The target is the DUF1542 domain-containing protein from Limosilactobacillus reuteri.

Target sequence: DAKKADDVKTAQTNGETAINNIQVPATSATKEAAKTAIDQAAQKKNEAIDNSKLTDEEKAGLHQQVSDEVTKAKA

Starting antibody Fv, numbered sequentially along each chain: VH: EVQLVESGGGLVKPGGSLKLSCAASGFTVSDYSMSWVRQTPEKRLEWVAMIGIIEGRKYYPDSVKGRFTISRDNAKNTLYLQMSSLRSEDTAMYYCARMSFSYSFAYWGQGTLVTVSS VL: DIQMTQSPASQSASLGESVTITCLASQTISYMLAWYQQKPGKSPQLLIYAASRLEDGVPSRFSGSGSGTKFSFKISSLQAEDFVSYYCQQAYKRPFTFGGGTKLEIK

Backbone model:
């Protein structure tokens, strides 16, 4: 379905943009704040995915992408 | 430093009502999805309510839908569970939990005991 | 609703041994499974999320694996504090559901 494909692409793009805007901190205290911000952004992205009309399987795939982005952003 | 402290449990008769509180510290309660999870006397764990970040959407399993209401007071940084039409099978230890991005329950309070008995 | 069948319900083992606990889901839950430890009189504590990822601060002797419907949780080199209860939880869709638990007892 063309509408499902568009919803998947939109949710994917929005989540990646939000996570990618988090800056790398310079100190230990600001590193912990950045990790907290990454987790919060990921949680919002996953909630937006779950509120979409995507299938359960498509949602799980996007959740995995978010998890991978969290790992990369915290490295 | 994240802490969740539940209160408001007690003994209540079937058909009664009770409001549980969960005082949060070390984080802002509205920034995270929050849940109530209960543990029955038989040690089974049951998720009973969730409030999301976006628009504060609320979710419940069928077993409590229409009887339980999750809410939060951002000024007090406190999560609530309003329970009504209580039944004996609602007897449990009730935990407040902060959810992770993976929908696991990463932080739990100590729990507050609710006993529904004649 | 997704039923989580956890086995065994109880398990005996000795210090230094390894044990494996299994959870079966009634339908696919992809990789979206968590494992919890619960000590007597305490709330559950998250050990593993996303089937295999250790929560920060969790010792490396704990591990998880699996996807789809069958998941395993392993404790290597059992220590005295590990003889407590363990639960799995699917995070795939609401209502979130838990396995029935496994009580680990020292021989």
């Amino acid at each position: 379905d063309a509408k499902k494909a568009d919803d998947v692409k939109t949710a994917q793009t929005n989540g990646e943009t939000a996570i990618n805007n988090i800056q790398v901190p310079a100190t230990s205290a600001t590193k912990e704040a950045a990790k907290t911000a990454i987790d919060q952004a990921a949680q919002k992205k996953n909630e937006a995915i779950d509120n979409s009309k995507l299938t359960d399987e498509e949602k799980a795939g996007l959740h995995q992408q978010v998890s991978d982005e969290v790992t990369k952003a915290k490295a | 430093e994240v802490q969740l402290v539940e209160s408001g449990g007690g003994l209540v008769k079937p058909g009664g009502s009770l409001k549980l509180s969960c005082a949060a510290s070390g984080f802002t309660v509205s920034d995270y999805s929050m849940s109530w999870v209960r543990q029955t006397p038989e040690k089974r764990l049951e998720w009973v309510a969730m409030i999301g970040i976006i628009e504060g959407r609320k979710y419940y399993p069928d077993s409590v839908k229409g009887r339980f209401t999750i809410s939060r007071d951002n000024a007090k940084n406190t999560l609530y569970l309003q329970m009504s039409s209580l039944r004996s099978e609602d007897t449990a230890m009730y935990y407040c939990a902060r959810m992770s991005f993976s929908y696991s329950f990463a932080y739990w309070g100590q729990g507050t005991l609710v006993t529904v008995s004649s | 609703d997704i039923q989580m069948t956890q086995s065994p319900a109880s398990q005996s083992a000795s210090l230094g041994e390894s044990v494996t606990i299994t959870c079966l889901a009634s339908q696919t839950i992809s990789y979206m499974l968590a494992w919890y430890q619960q000590k007597p009189g305490k709330s559950p504590q998250l050990l593993i999320y996303a089937a295999s990822r250790l929560e920060d601060g969790v010792p490396s002797r704990f591990s998880g694996s699996g996807s789809g419907t069958k998941f395993s949780f392993k404790i290597s080199s059992l220590q005295a504090e590990d003889f407590v209860s363990y639960y799995c939880q699917q995070a795939y869709k609401r209502p979130f559901t838990f396995g029935g638990g496994t009580k680990l007892e020292i021989k």

All structures and binding outcomes here are computed predictions, not measurements.

## Round 1: Light 92

Problem: Does light Y92L make a better or a worse binder?

Solution: A worse one, by prediction. In CDR-L3, tyrosine rests against target D56 and A60, while leucine reaches only A60. The ring probably covers this patch better. The starting design remains the parent, the best design so far.

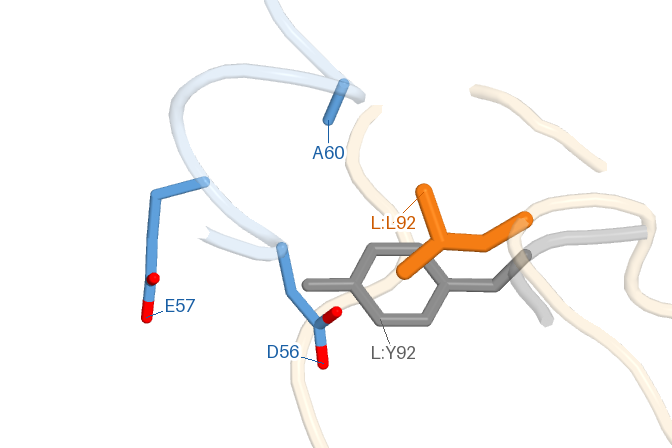
Light Y92L, with the old side chain gray, the new one orange, and target D56, E57 and A60 blue. The close-ups each come from a single predicted structure, whose polar contacts are dashed; the text follows the consensus of the predictions, so the two can differ.

## Round 2: Heavy 102, light 31

Problem: Gain, loss or no change from heavy S102L + light Y31F?

Solution: A predicted gain, and both swaps join the parent. In CDR-H3, leucine meets target S67 where serine had no lasting contact. In CDR-L1, phenylalanine gives up tyrosine's hydrogen bonds to the backbone of target H63 and Q64 but packs against both residues. Added nonpolar contact may help, though neither swap can be credited alone.

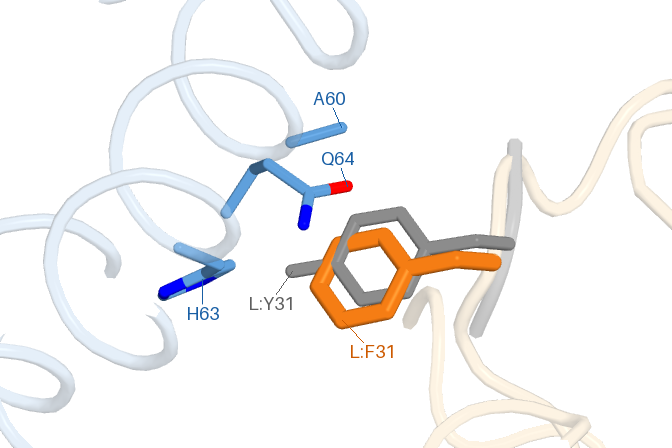
Light Y31F beside target A60, H63 and Q64.

## Round 3: Light 92 and 93

Problem: What is the binding consequence of light Y92R + K93Q?

Solution: Reduced predicted binding, so the parent stays. The salt bridge to target D56 passes from light K93 to the new arginine, and tyrosine's packing against target D56 and A60 disappears. Relocating the charge apparently cannot pay for the lost ring.

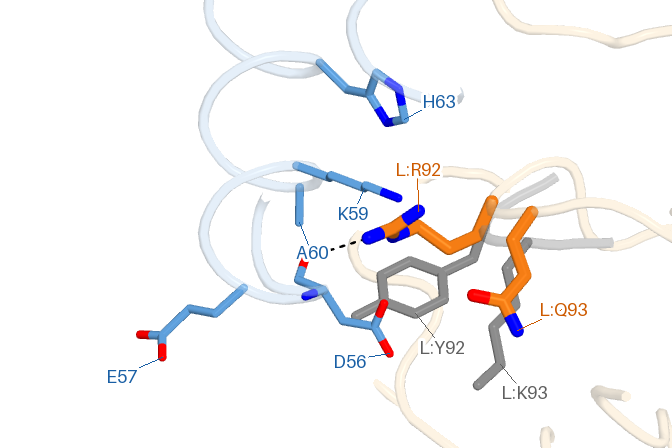
Light Y92R + K93Q near target D56, E57 and A60.

## Round 4: Light 30

Problem: Relative to the parent, would light S30R be expected to raise or lower binding?

Solution: Lower it, most likely, so it is dropped. The CDR-L1 serine only grazes target A60, while arginine packs there and forms a salt bridge with target E57. These added contacts do not explain the loss.

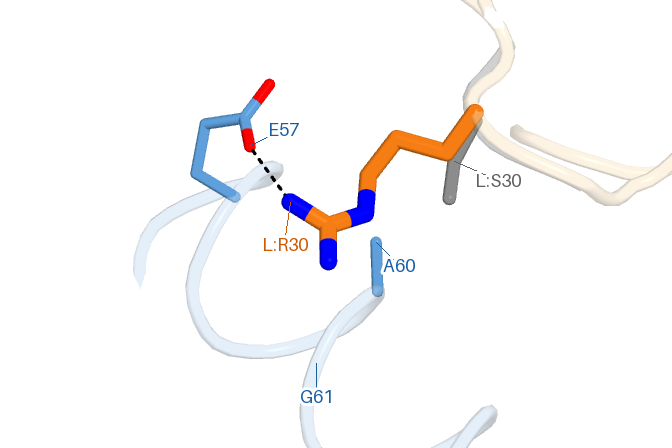
Light S30R with target E57, A60 and G61.

## Round 5: Heavy 53 and 101

Problem: How does heavy I53L + F101H affect the thermodynamic favourability of binding?

Solution: It is predicted to be about the same, and the parent stays. Leucine in CDR-H2 adds contact with target Q40. Histidine in CDR-H3 keeps target A42, Q43 and V70 but loses V66 and S67. Gains and losses may cancel.

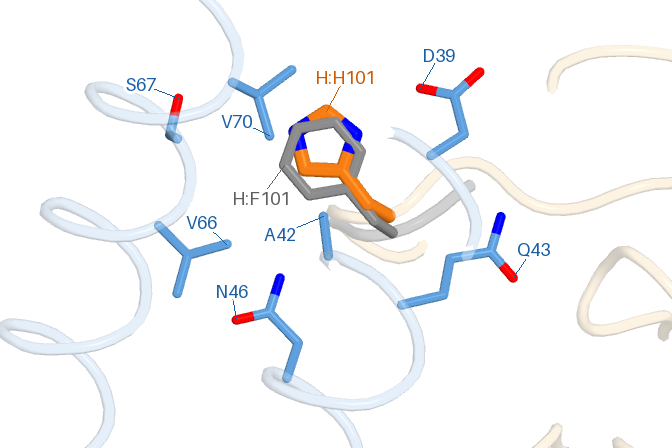
Heavy F101H among target A42, Q43, V66, S67 and V70.

## Round 6: Heavy 32

Problem: With heavy Y32R, does the binder become less sticky?

Solution: No, it is predicted to be stickier, and the swap is kept. This CDR-H1 residue still lies against target Q40 but loses its hydrogen bond there, while heavy I53 gains packing with target E47. A positive charge may suit nearby target D39, although no salt bridge appears in this model.

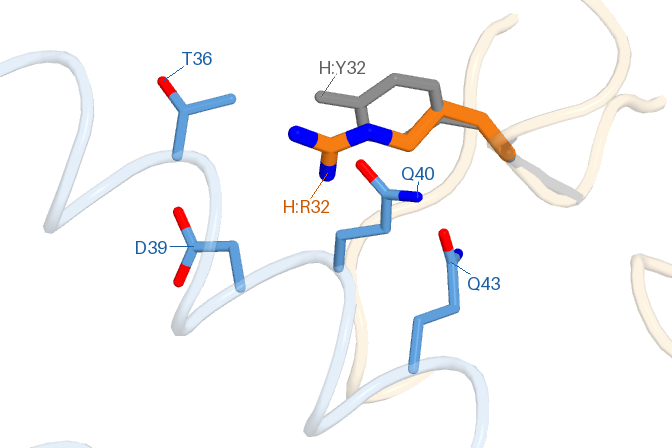
Heavy Y32R near target T36, D39 and Q40.

## Round 7: Heavy 50 and 53

Problem: Is the binder better or worse with heavy M50K + I53Q?

Solution: Neither; predicted binding stays comparable, and the parent stands. Heavy 50 only brushes target E47 with either side chain. Glutamine shifts some packing from target E47 to K44 and hydrogen-bonds to the latter's backbone, with no evident net benefit.

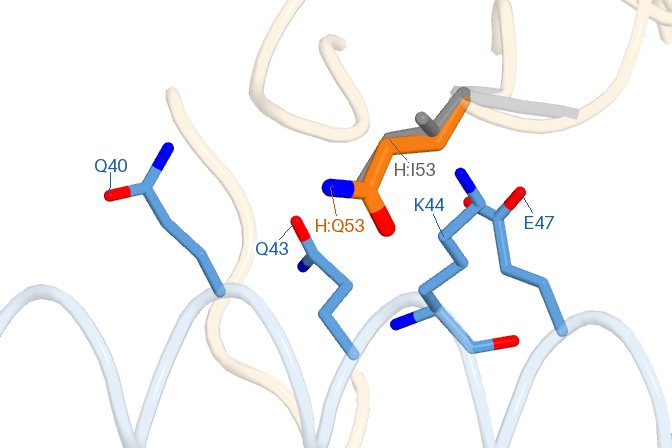
Heavy I53Q beside target Q43, K44 and E47.

## Round 8: Heavy 33

Problem: Does heavy S33R bring a gain, a loss or no change?

Solution: A predicted loss, so serine stays. Arginine turns a hydrogen bond to target E47 into a salt bridge, but the backbones of heavy 33 and S100 both lose their hydrogen bonds to target Q43. Its bulk probably disturbs a close fit.

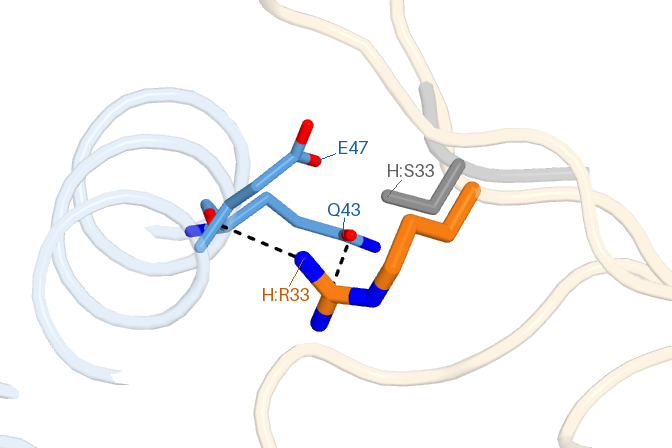
Heavy S33R with target Q43 and E47.

## Round 9: Heavy 101, light 32

Problem: In short, what does heavy F101L + light M32F do to binding?

Solution: The prediction is reduced binding, and neither swap is kept. Leucine misses target V66 and S67, while the new light phenylalanine trades target H63 for A60 and Q64. Heavy S33 also loses hydrogen bonds to target Q43 and E47. Either swap could be responsible.

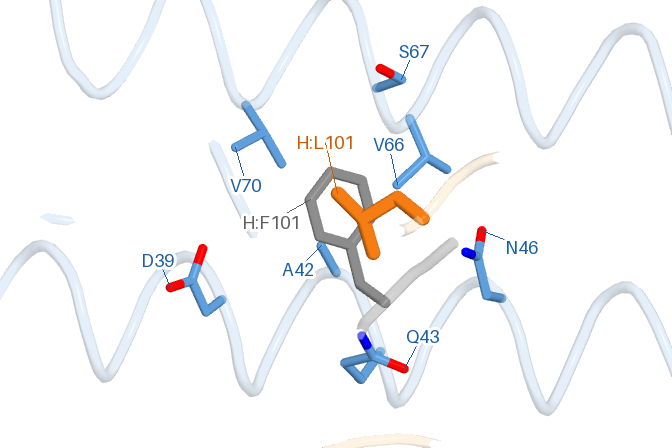
Heavy F101L among target A42, Q43, V66, S67 and V70.

## Round 10: Light 31

Problem: Should we expect light F31R to raise or lower binding?

Solution: Lower it, most likely, so the parent stays. Phenylalanine lies against target H63 and Q64, whereas arginine finds no stable partner, and light M32 loses target H63 too. This stretch of helix seems to prefer a flat ring to a flexible, charged chain.

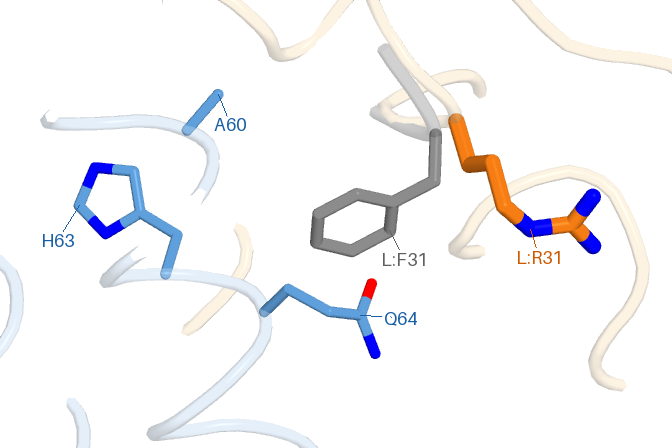
Light F31R near target A60, H63 and Q64.

## Round 11: Heavy 53

Problem: What happens to the favourability of binding with heavy I53L alone?

Solution: It is essentially unaffected in the model, and isoleucine stays. Both isomers touch target Q43 and hydrogen-bond to target E47 through their own backbone, which may explain the tolerance.

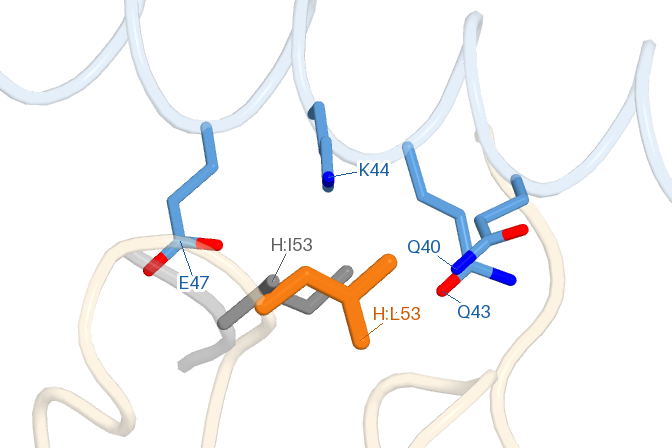
Heavy I53L beside target Q43, K44 and E47.

## Round 12: Heavy 101 and 103

Problem: Does heavy F101Y + Y103F leave the binder less sticky?

Solution: No, stickier by prediction, and both swaps enter the parent. Heavy Y101 keeps all of phenylalanine's contacts. Heavy F103 gives up hydrogen bonds to target N46 and D50 and packs against both, plus target H63. Light R94 gains a salt bridge to target D50, perhaps because the departing hydroxyl frees that carboxylate. The two swaps' contributions cannot be separated.

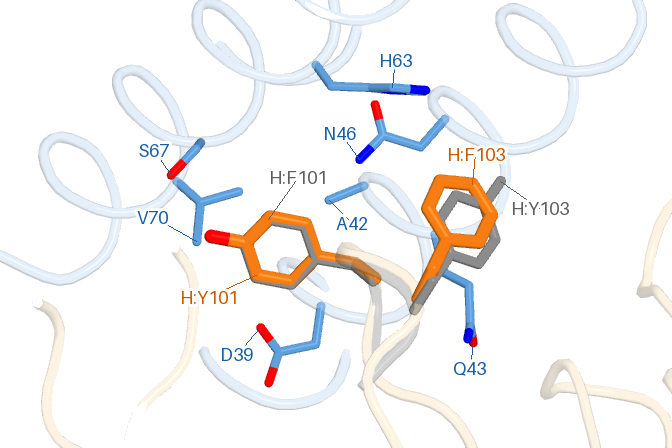
Heavy F101Y + Y103F with target A42, N46, H63 and V70.

## Round 13: Heavy 53, light 53

Problem: Does heavy I53L + light R53T give a better or a worse binder?

Solution: A worse one, as computed, so both are dropped. Leucine's packing moves from target Q43 and K44 to Q40. In CDR-L2, threonine loses arginine's faint contacts with target S67, D68 and T71. Heavy I53L was neutral on an earlier parent, which points tentatively to the light swap.

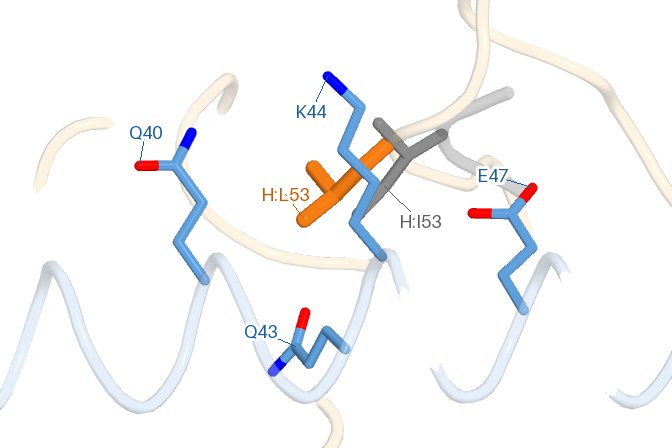
Heavy I53L near target Q40, Q43, K44 and E47.

## Round 14: Heavy 103, light 92

Problem: Gain, loss or no change from heavy F103L + light Y92R?

Solution: A large predicted loss, and the parent stays. Leucine hardly reaches target D50, where phenylalanine spanned N46, D50 and H63, and light R94 loses its salt bridge. The new arginine still packs against target D56 and A60. Both swaps remove a ring, and both may contribute.

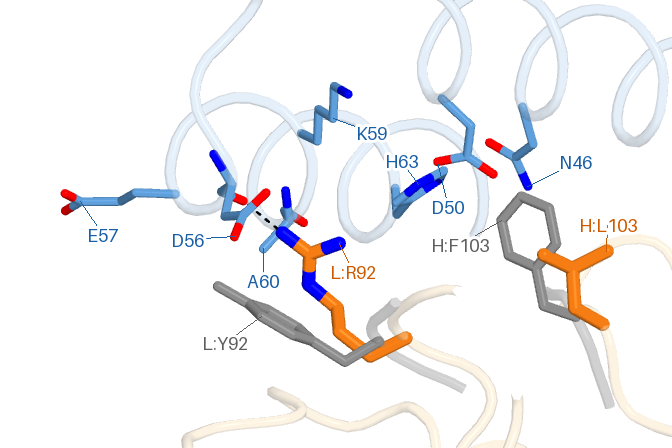
Heavy F103L + light Y92R with target N46, D50, D56, A60 and H63.

## Round 15: Heavy 101

Problem: What is the consequence of heavy Y101H?

Solution: Greatly reduced predicted binding, so tyrosine stays. The smaller, more polar histidine keeps the backbone hydrogen bond to target N46 but loses target V66 and S67. The same loss was tolerated in round 5, alongside heavy I53L, so the cost seems to depend on the surrounding design.

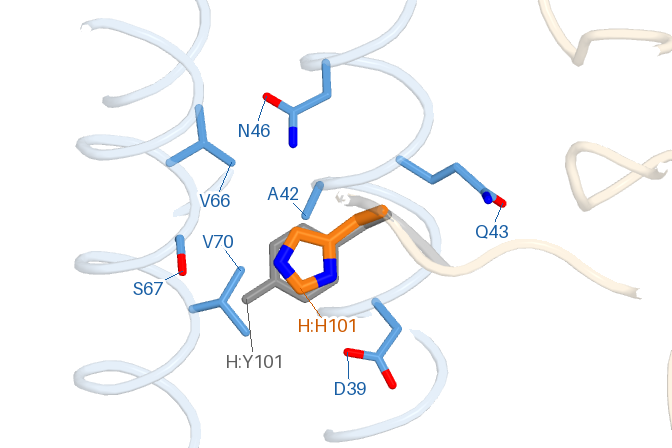
Heavy Y101H among target N46, V66, S67 and V70.

## Round 16: Heavy 102, light 31

Problem: Would heavy L102R + light F31L be expected to raise or lower binding?

Solution: Lower it sharply, most likely, so neither is kept. Arginine replaces packing against target S67 with a hydrogen bond. Light L31 loses target H63 and only skims Q64, and heavy Y101 loses target V66. Thinner packing along this helix is a plausible cause.

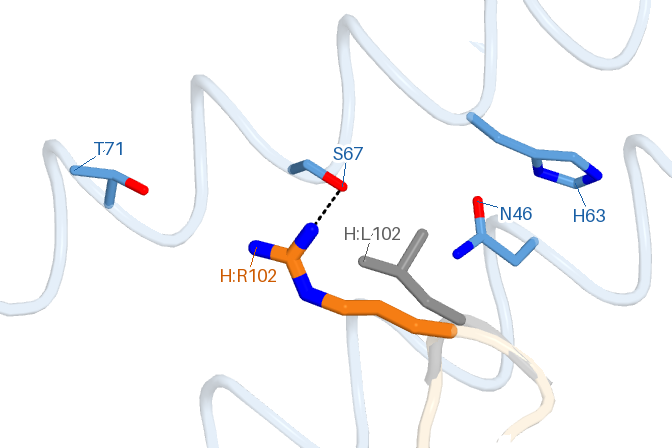
Heavy L102R near target H63, S67 and T71.

## What this target wants

The best design comes from round 12 and carries heavy Y32R + F101Y + S102L + Y103F and light Y31F. It is predicted to bind far better than the start, with a confidently modelled interface.

Final design: VH: EVQLVESGGGLVKPGGSLKLSCAASGFTVSDRSMSWVRQTPEKRLEWVAMIGIIEGRKYYPDSVKGRFTISRDNAKNTLYLQMSSLRSEDTAMYYCARMSYLFSFAYWGQGTLVTVSS VL: DIQMTQSPASQSASLGESVTITCLASQTISFMLAWYQQKPGKSPQLLIYAASRLEDGVPSRFSGSGSGTKFSFKISSLQAEDFVSYYCQQAYKRPFTFGGGTKLEIK

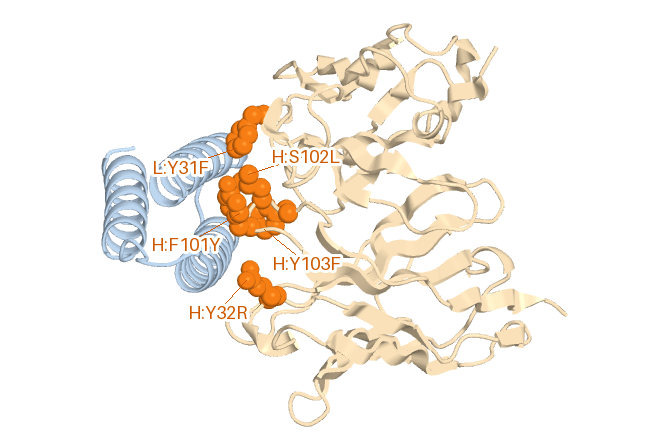
The final complex, with the target pale blue, the binder pale orange and the changed side chains as orange spheres.

The predictions favor aromatic rings against the target's helices. Heavy Y101 covers target A42, Q43, V66, S67 and V70, and heavy F103 covers target N46, D50 and H63, with heavy L102 adding nonpolar contact between them. Light F31 meets target H63 and Q64, and light Y92 meets target D56 and A60.

Around these rings, the favored design has arginine at heavy 32, a small serine at heavy 33, and backbone hydrogen bonds to target Q43, N46 and E47. Positive light K93 and R94 pair with target D56 and D50. Heavy 53 is more forgiving, accepting leucine or, in a paired swap, glutamine.

The predictions argue against shrinking the rings or adding arginine simply to reach an acidic residue. At light 30, light 92 and heavy 33, new salt bridges come with weaker predicted binding.